# Redesigning a nanobody against sporulation protein YabP

The target was YabP, a sporulation protein from Eubacteriales, possibly represented here by a single domain. The binding site lay mainly along exposed strands that offered hydrophobic side chains, charged groups and backbone edges to the nanobody's three loops, CDR1, CDR2 and CDR3.

Target sequence: MEDRIMKNHKISLFNRGSGSISGVREVISFDLNEIILDTEQGLLMIHGEDLHVTRLTVEKGEVEIEGVVDSFVYSDSGPGKGEKGGIMRRLFR

Starting nanobody sequence: QVQLVESGGGVVQPGRSLRLSCAASGSIPGIIQMGWYRQAPGKQRELVASISNSGRYTNYADSVKGRFTISRDNSKNTMYLQMNSLKPEDTAVYYCYANQLLIEGGDVLGRYKYWGQGTQVTVSS

Structure prediction before any mutation:
């Protein structure tokens, strides 16, 4: 098991369908149209279709996603403004 | 398996406060979000508040903003809803919920949602 360290935040997206995100501190929420991540560079909102979180390595701060990605949007609203983007109620199951 | 147990409901007069608790037990790792729904007689169930696992991010229904505060104590695996300035319109059964990612070796194998049994809150003169 590797030691936990603060990681650079990087997004890699292949064919708008397979994504790898590093520097993730926490998965906030997700459904088929939206994934919300707390990252070292702020709150990241991922919009798209058929979105799934397929891997999560908490100690490495790494997340892998699949689906059709429309956008990556950062929010500078900070903690306590979890309704930025407005859609915490929509949870994938 | 995650089990959720609510407590703290009751009957109070308008303008008073109640604090709800939701204690989580069982397979706690992988919970990413907890929160509260409520359902009043004759109405659809509605989201009241939610909180991320770290507690850093919260969300509230417009009807409760400024009056209700969600929080959590991760050392006790317990989530709270402080309900101030209660109104008759807040009368409902309150249900806590938790969303969990099932993870094995880094792979997300599934997503699960758990519900508590509900606790009655009644606000009347």
């Amino acid at each position: 098991m590797e030691d936990r360290i603060m990681k650079n935040h990087k997004i890699s997206l292949f064919n708008r369908g397979s994504g790898s995100i590093s520097g993730v501190r926490e998965v906030i929420s997700f459904d088929l149209n939206e994934i919300i991540l707390d990252t070292e560079q702020g709150l990241l909102m991922i919009h798209g279709e058929d979105l799934h979180v397929t891997r999560l390595t908490v100690e490495k701060g790494e997340v892998e996603i699949e689906g059709v990605v429309d956008s990556f949007v950062y929010s500078d609203s900070g903690p306590g403004k979890g309704e930025k983007g407005g859609i915490m109620r929509r949870l994938f199951r | 398996q995650v089990q959720l147990v609510e407590s703290g409901g009751g009957v109070v007069q308008p303008g008073r406060s109640l604090r709800l608790s939701c204690a989580a037990s069982g397979s706690i790792p992988g919970i990413i979000q907890m929160g509260w729904y409520r359902q009043a007689p004759g109405k659809q169930r509605e989201l009241v508040a939610s909180i991320s696992n770290s507690g850093r991010y919260t969300n509230y229904a417009d009807s409760v903003k400024g009056r209700f505060t969600i929080s959590r104590d991760n050392s006790k695996n317990t989530m709270y809803l402080q309900m101030n300035s209660l109104k008759p319109e807040d009368t409902a059964v309150y249900y806590c919920y938790a969303n969990q990612l099932l993870i094995e070796g880094g792979d997300v194998l599934g997503r699960y949602k758990y519900w508590g049994q509900g606790t009655q809150v009644t606000v009347s003169s």

Residues are numbered sequentially along each chain, without an antibody numbering scheme, and all mutations are in the binder. Every structure and binding outcome here was computed rather than measured.

In the starting model, binder CDR1 rested against target V27 and F30, while CDR2 hydrogen-bonded to target E26 and D38. CDR3 also reached target F30 and ran along the strand from V53 to L56.

## The CDR3 flank and the edge of CDR2

The binder bearing Y112R was predicted to stick to the target better than the starting design. Neither tyrosine nor arginine at this CDR3 position kept a lasting contact with the target, so the benefit may have been indirect. Elsewhere, binder D62 gained a salt bridge to target R89, and binder L101 settled against target V53. The mutation was carried forward.

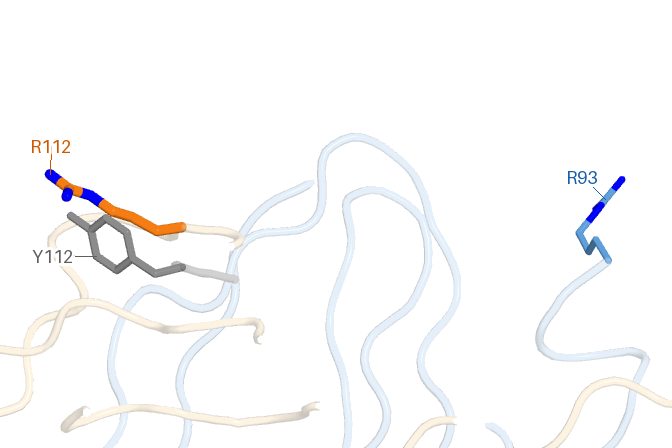
Y112R near target R93, with the old side chain in gray, the new one in orange and target residues in blue. In every panel, a dashed line is a polar contact in that particular model; the description keeps to bonds found in a majority of the models.

Given R56Q+T58I, the next variant was expected to surpass the best design so far. In CDR2, R56 had formed salt bridges with target E26 and D38 but also sat near the like-charged R25, whereas Q56 merely grazed target K81. Position 58 traded faint contact with target E83, K84 and G85 for a light touch on M88, and binder D62 lost its salt bridge. Relief of charge repulsion may have helped, although the pair left individual contributions unclear. Both mutations were kept.

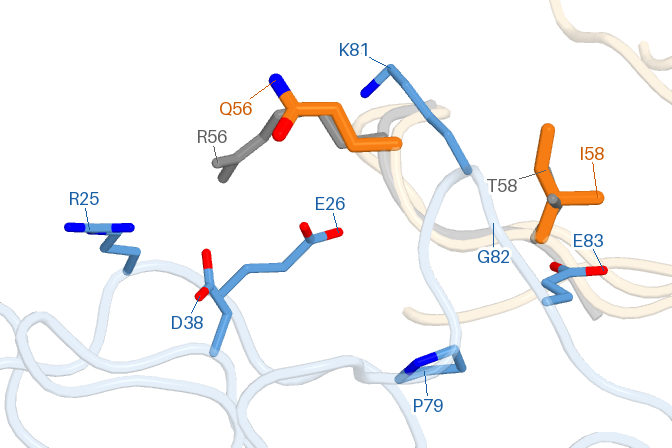
R56Q+T58I, with target residues including R25, E26, D38 and K81.

## The F30 patch and the charged contacts

According to the prediction, Q33W+R111Q made the binder far worse at holding the target. In CDR1, W33 leaned on target S29, where glutamine had only skimmed I28 and S29. In CDR3, R111 had lain against target F30, L32 and H52, hydrogen-bonding to H52 and the L51 backbone, but Q111 retained only the F30 contact. That loss was a plausible cause, though the bulky tryptophan could have contributed.

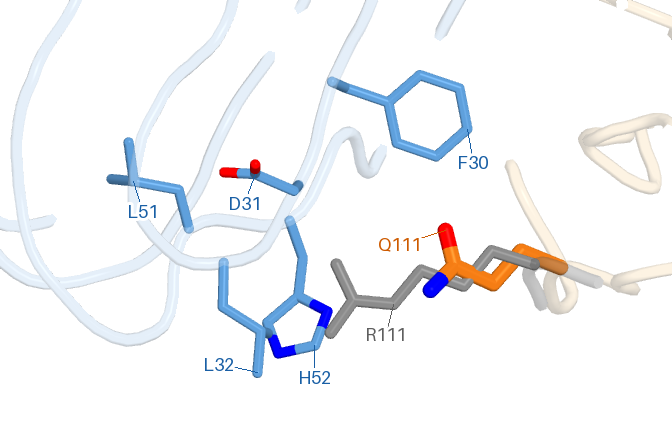
R111Q, with target F30, L32, L51 and H52.

The binder bearing Q56R+D107I was predicted to stick far less well than the best design so far. R56 recovered its salt bridges to target E26 and D38, along with contact at P79 and a backbone hydrogen bond to G80. In CDR3, however, I107 could not replace the aspartate's salt bridge to target R55 and only brushed T54 and R55. Either mutation could have been costly.

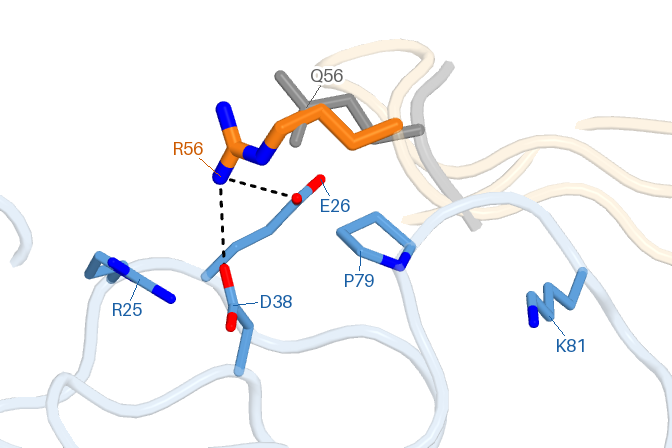
Q56R, with target R25, E26, D38 and P79.

Given R111N alone, the variant was expected to fall far short of the best design so far. Like glutamine, asparagine stayed against target F30 but gave up the contacts with L32, L51 and H52. In this background, the long reach of arginine seemed to matter.

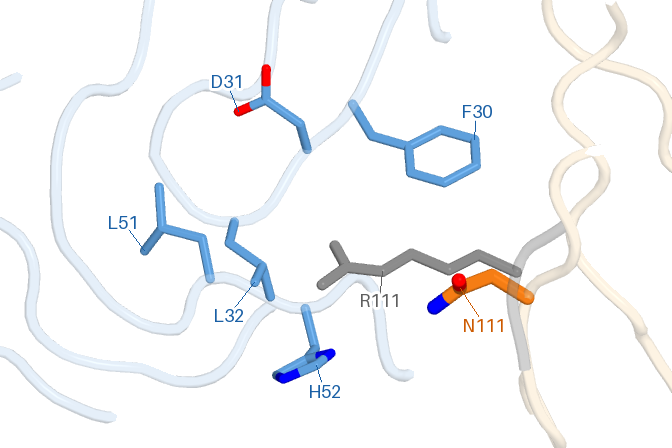
R111N, with target F30, L32, L51 and H52.

According to the prediction, Q56R+R111N made the binder worse at holding the target. N111 again touched only target F30, and R56 sat near the positive target R25 with no salt bridge to compensate. The contacts did not explain why the drop was smaller than with R111N alone.

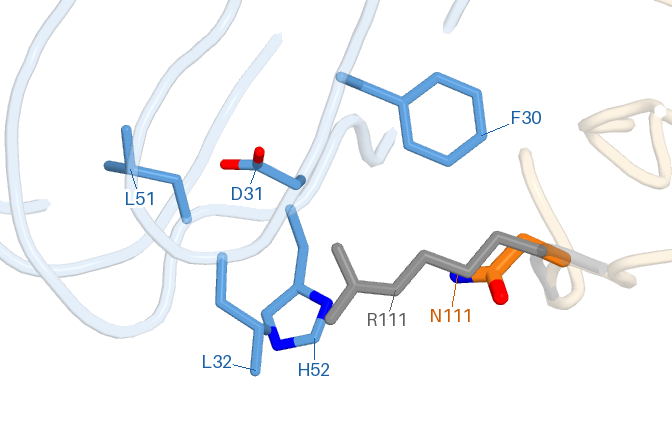
R111N from the Q56R+R111N variant, with target F30, L32 and H52.

The binder bearing I58T+R111N also stuck less well in the model than the best design so far. Threonine lost the light contact with target M88, and N111 remained confined to target F30. This setback too was milder than with R111N alone, for no evident structural reason. None of these variants was kept.

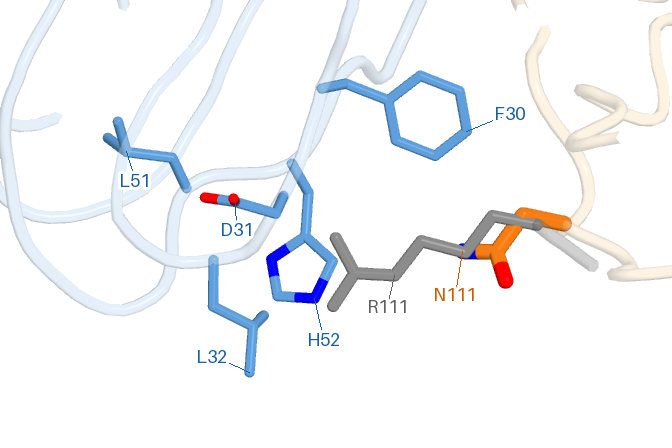
R111N from the I58T+R111N variant, with target F30, L51 and H52.

## The E26 site and the strand beside CDR3

Given S52A+I58H, the variant was expected to fall short of the best design so far. In CDR2, A52 still lay against target I28 but lacked the hydroxyl that had bonded to E26. H58 left target M88 for G82 and G86, hydrogen-bonding to the G82 backbone, while binder R111 lost its bond to target L51. The histidine's new contacts thus brought no net benefit to the pair.

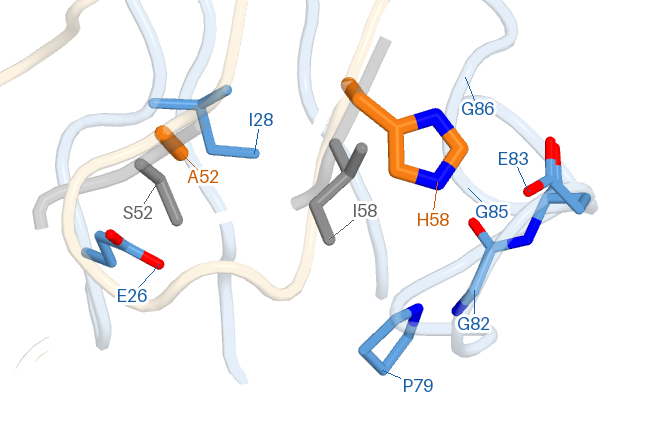
S52A+I58H, with target E26, I28, G82 and G86.

According to the prediction, L101F+V108L made the binder far worse at holding the target. In CDR3, L101 had nestled against target F30 and V53, while V108 covered target V53, T54 and R55 and paired its backbone with T54. Both replacements were larger and may have crowded a close fit. The variant could not be placed reliably on the target, so its contacts were unknown.

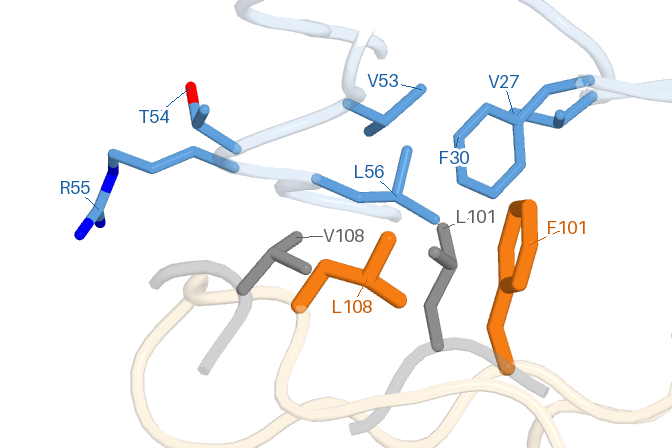
L101F+V108L, with target residues including F30, V53, T54 and R55.

The binder bearing only Q56R was predicted to stick less well than the best design so far. Arginine regained salt bridges to target E26 and D38, but binder R111 lost contact with target L32. Salt bridges need not be a net gain, since charged groups must shed water to form them, and a positive charge may have been unwelcome near target R25. The steeper drop with Q56R+D107I suggested that losing binder D107 had carried its own cost.

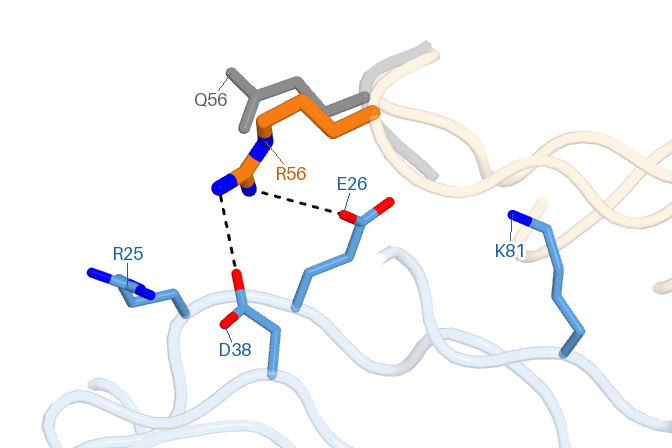
Q56R, with target R25, E26, D38 and K81.

Given S54T+L101Q, the variant was expected to fall far short of the best design so far. In CDR2, S54 had hydrogen-bonded to target E26 through both backbone and side chain, an arrangement that threonine's extra methyl might disturb. Glutamine put a polar group where L101 had met the hydrophobic target F30 and V53. No dependable binding arrangement emerged, and neither mutation could be singled out.

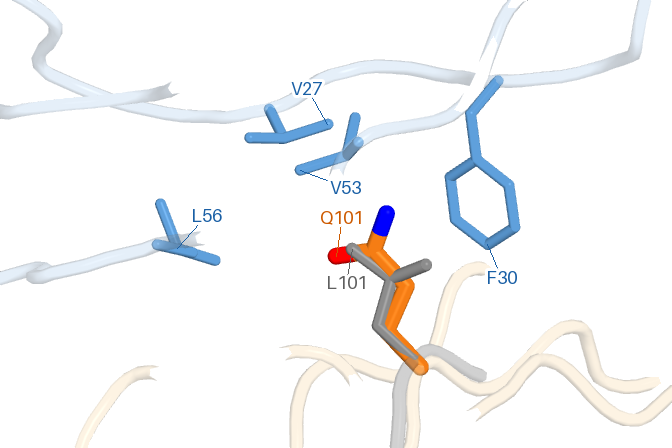
L101Q, with target V27, F30, V53 and L56.

According to the prediction, N99L+G106N in CDR3 made the binder far worse at holding the target. L99 kept only a faint version of asparagine's contact with target F30, while N106 preserved the backbone bond to target L56 and added contact with T57. Binder Q33 and R111 gained bonds to the target backbone, and R111 reached target D31. However, binder I32, L101 and I103 came away from target F30, V53 and L56, respectively, suggesting that this hydrophobic packing was worth more than the additions.

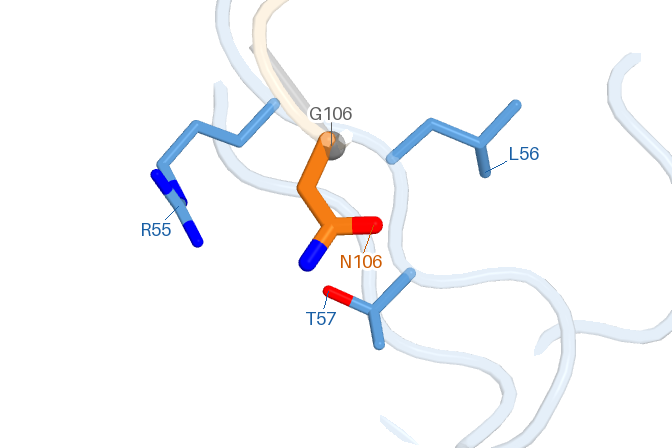
G106N, with target R55, L56 and T57.

## CDR2 side chains and the turn and base of CDR3

The binder bearing S52A alone was predicted to stick about as well as the best design so far, and the mutation was not adopted. Alanine kept the contact with target I28 and lost the hydrogen bond to E26, which therefore seemed dispensable. This pointed to histidine as the likelier liability in S52A+I58H.

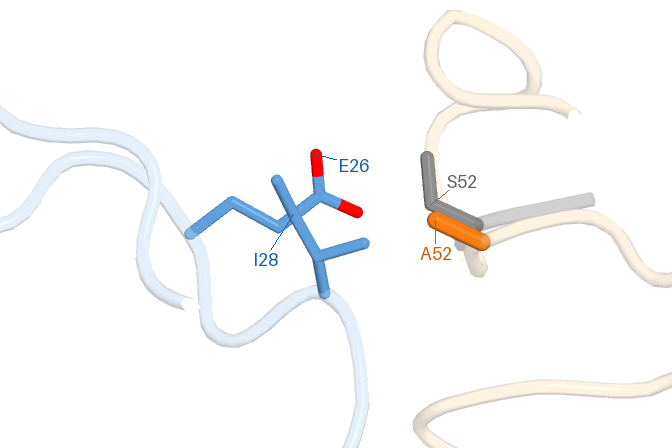
S52A, with target E26 and I28.

Given N59A+G106L, the variant was expected to fall far short of the best design so far. In CDR2, A59 lost target M88 but retained F92, while L106 kept the backbone bond to target L56 and lay against R55 and T57. The binder moved on the target: its L101 exchanged target V53 for V27, its R111 bonded to the F30 backbone, and its I32 and N99 lost F30. Glycine may have suited the loop's shape at position 106, but it was never replaced alone.

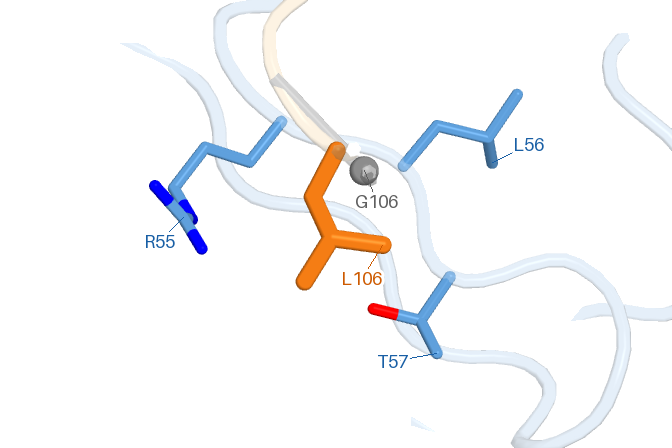
G106L, with target R55, L56 and T57.

According to the prediction, S52A+Y97P made the binder far worse at holding the target. A52 again lost the bond to target E26. At the base of CDR3, P97 met target F92 where tyrosine had made no persistent contact, and the binder changed position. Since S52A alone had been neutral, proline was the likely cause, perhaps because it distorted the strand supporting the loop.

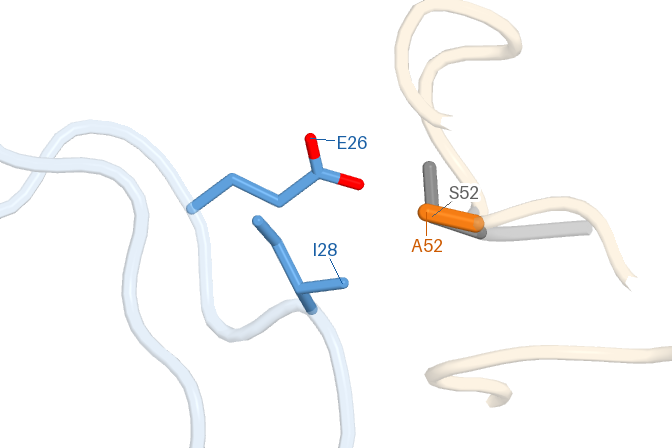
S52A from the S52A+Y97P variant, with target E26 and I28.

The binder bearing Q56L was predicted to stick about as well as the best design so far, so glutamine stayed. Leucine lost even the slight touch on target K81. Apparently this position needed no target contact, and either uncharged residue suited it better than arginine.

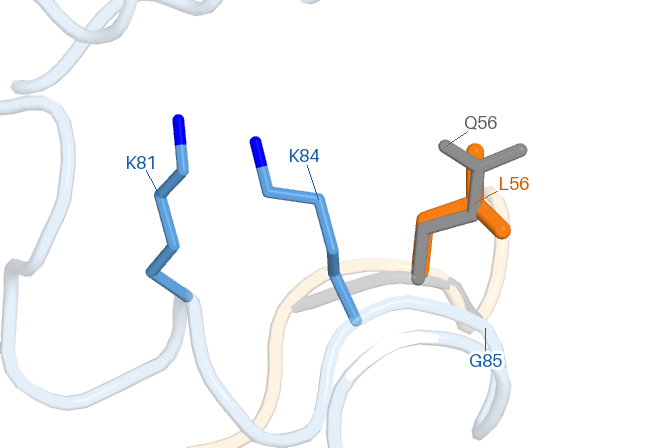
Q56L, with target K81, K84 and G85.

Given N99M, the variant was expected to fall far short of the best design so far. Methionine lost asparagine's contact with target F30, and the binder sat differently. Binder R111 gained a bond to the F30 backbone but left target L32, while binder I32 and L101 lost target F30 and V53, respectively. Together with the leucine variant, this suggested that a compact polar residue at position 99 helped seat its neighbours.

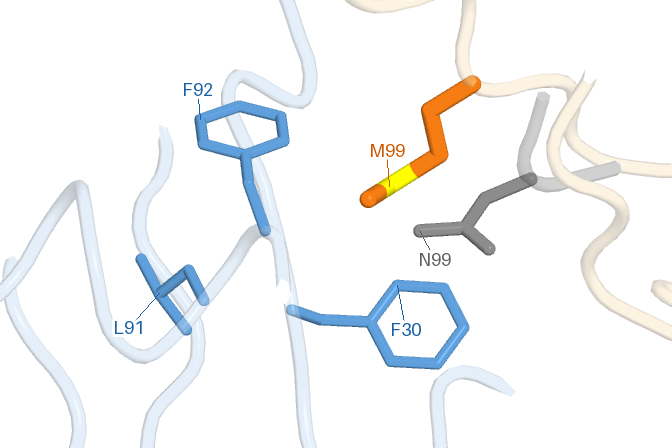
N99M, with target F30, L91 and F92.

According to the prediction, R111N+R112Y made the binder better at holding the target. N111 gave up arginine's hydrogen bonds and its contact with target L32, but now lay against F30, H52 and V53 and bonded to the V53 backbone. The restored Y112 grazed target F30, where R112 had made no lasting contact, and binder N99 gained a bond to the F30 backbone. Every variant with N111 beside R112 had fared worse, so tyrosine probably let the asparagine settle differently. Both mutations were kept.

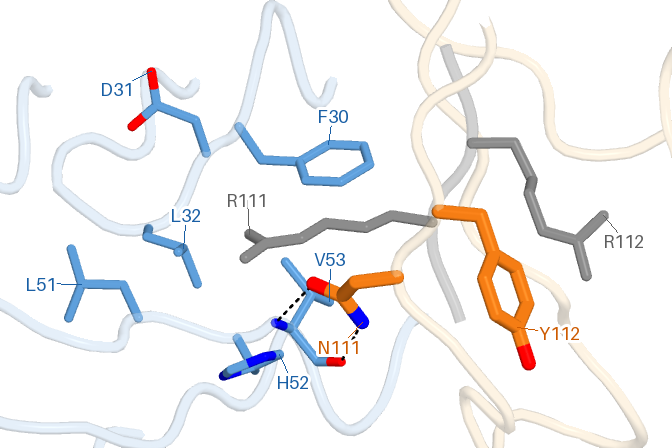
R111N+R112Y, with target residues including F30, H52 and V53.

## What the YabP surface favors

That last variant was the best overall, with a confidently modelled interface and far better predicted binding than the starting design. With position 112 back to tyrosine, its net mutations were R56Q+T58I+R111N.

Final nanobody sequence: QVQLVESGGGVVQPGRSLRLSCAASGSIPGIIQMGWYRQAPGKQRELVASISNSGQYINYADSVKGRFTISRDNSKNTMYLQMNSLKPEDTAVYYCYANQLLIEGGDVLGNYKYWGQGTQVTVSS

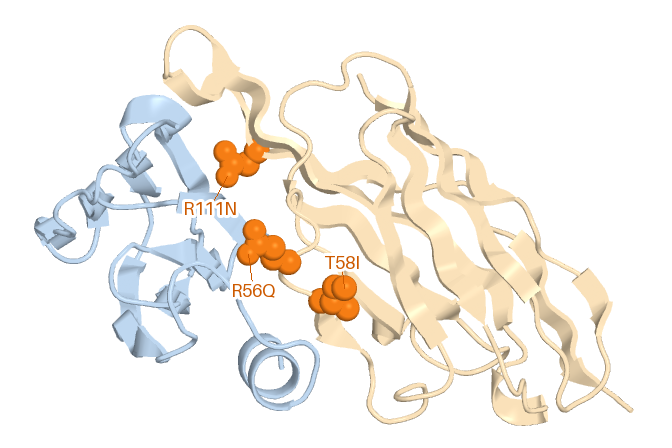
The final complex, with the target in pale blue, the binder in pale orange and side chains that differ from the start as orange spheres.

The predictions favored close packing around target F30, V53 and L56, supplied by the aliphatic binder residues I32, L101, I103 and V108. They favored asparagine at binder position 99, and asparagine at 111 when tyrosine followed it, giving short polar side chains that could bond to the target backbone. Beside R112, position 111 did better as arginine, so these neighbours were best chosen together.

Along the target strand, the favored design paired the backbones of binder G106 and V108 with target L56 and T54, and set the acidic binder D107 against target R55. In CDR2, N53 and S54 held target E26, while Y57 hydrogen-bonded to target D38 and covered I28, L43 and M88. Binder position 52 accepted serine or alanine, and position 56 preferred an uncharged residue.

The predictions argued against arginine at binder position 56, methionine at 99 and probably proline at 97. Variants that enlarged G106, replaced L101 or removed D107 also fared poorly, though always alongside another mutation. Above all, the predictions disfavored adding contacts at the expense of the hydrophobic fit around target F30 and V53.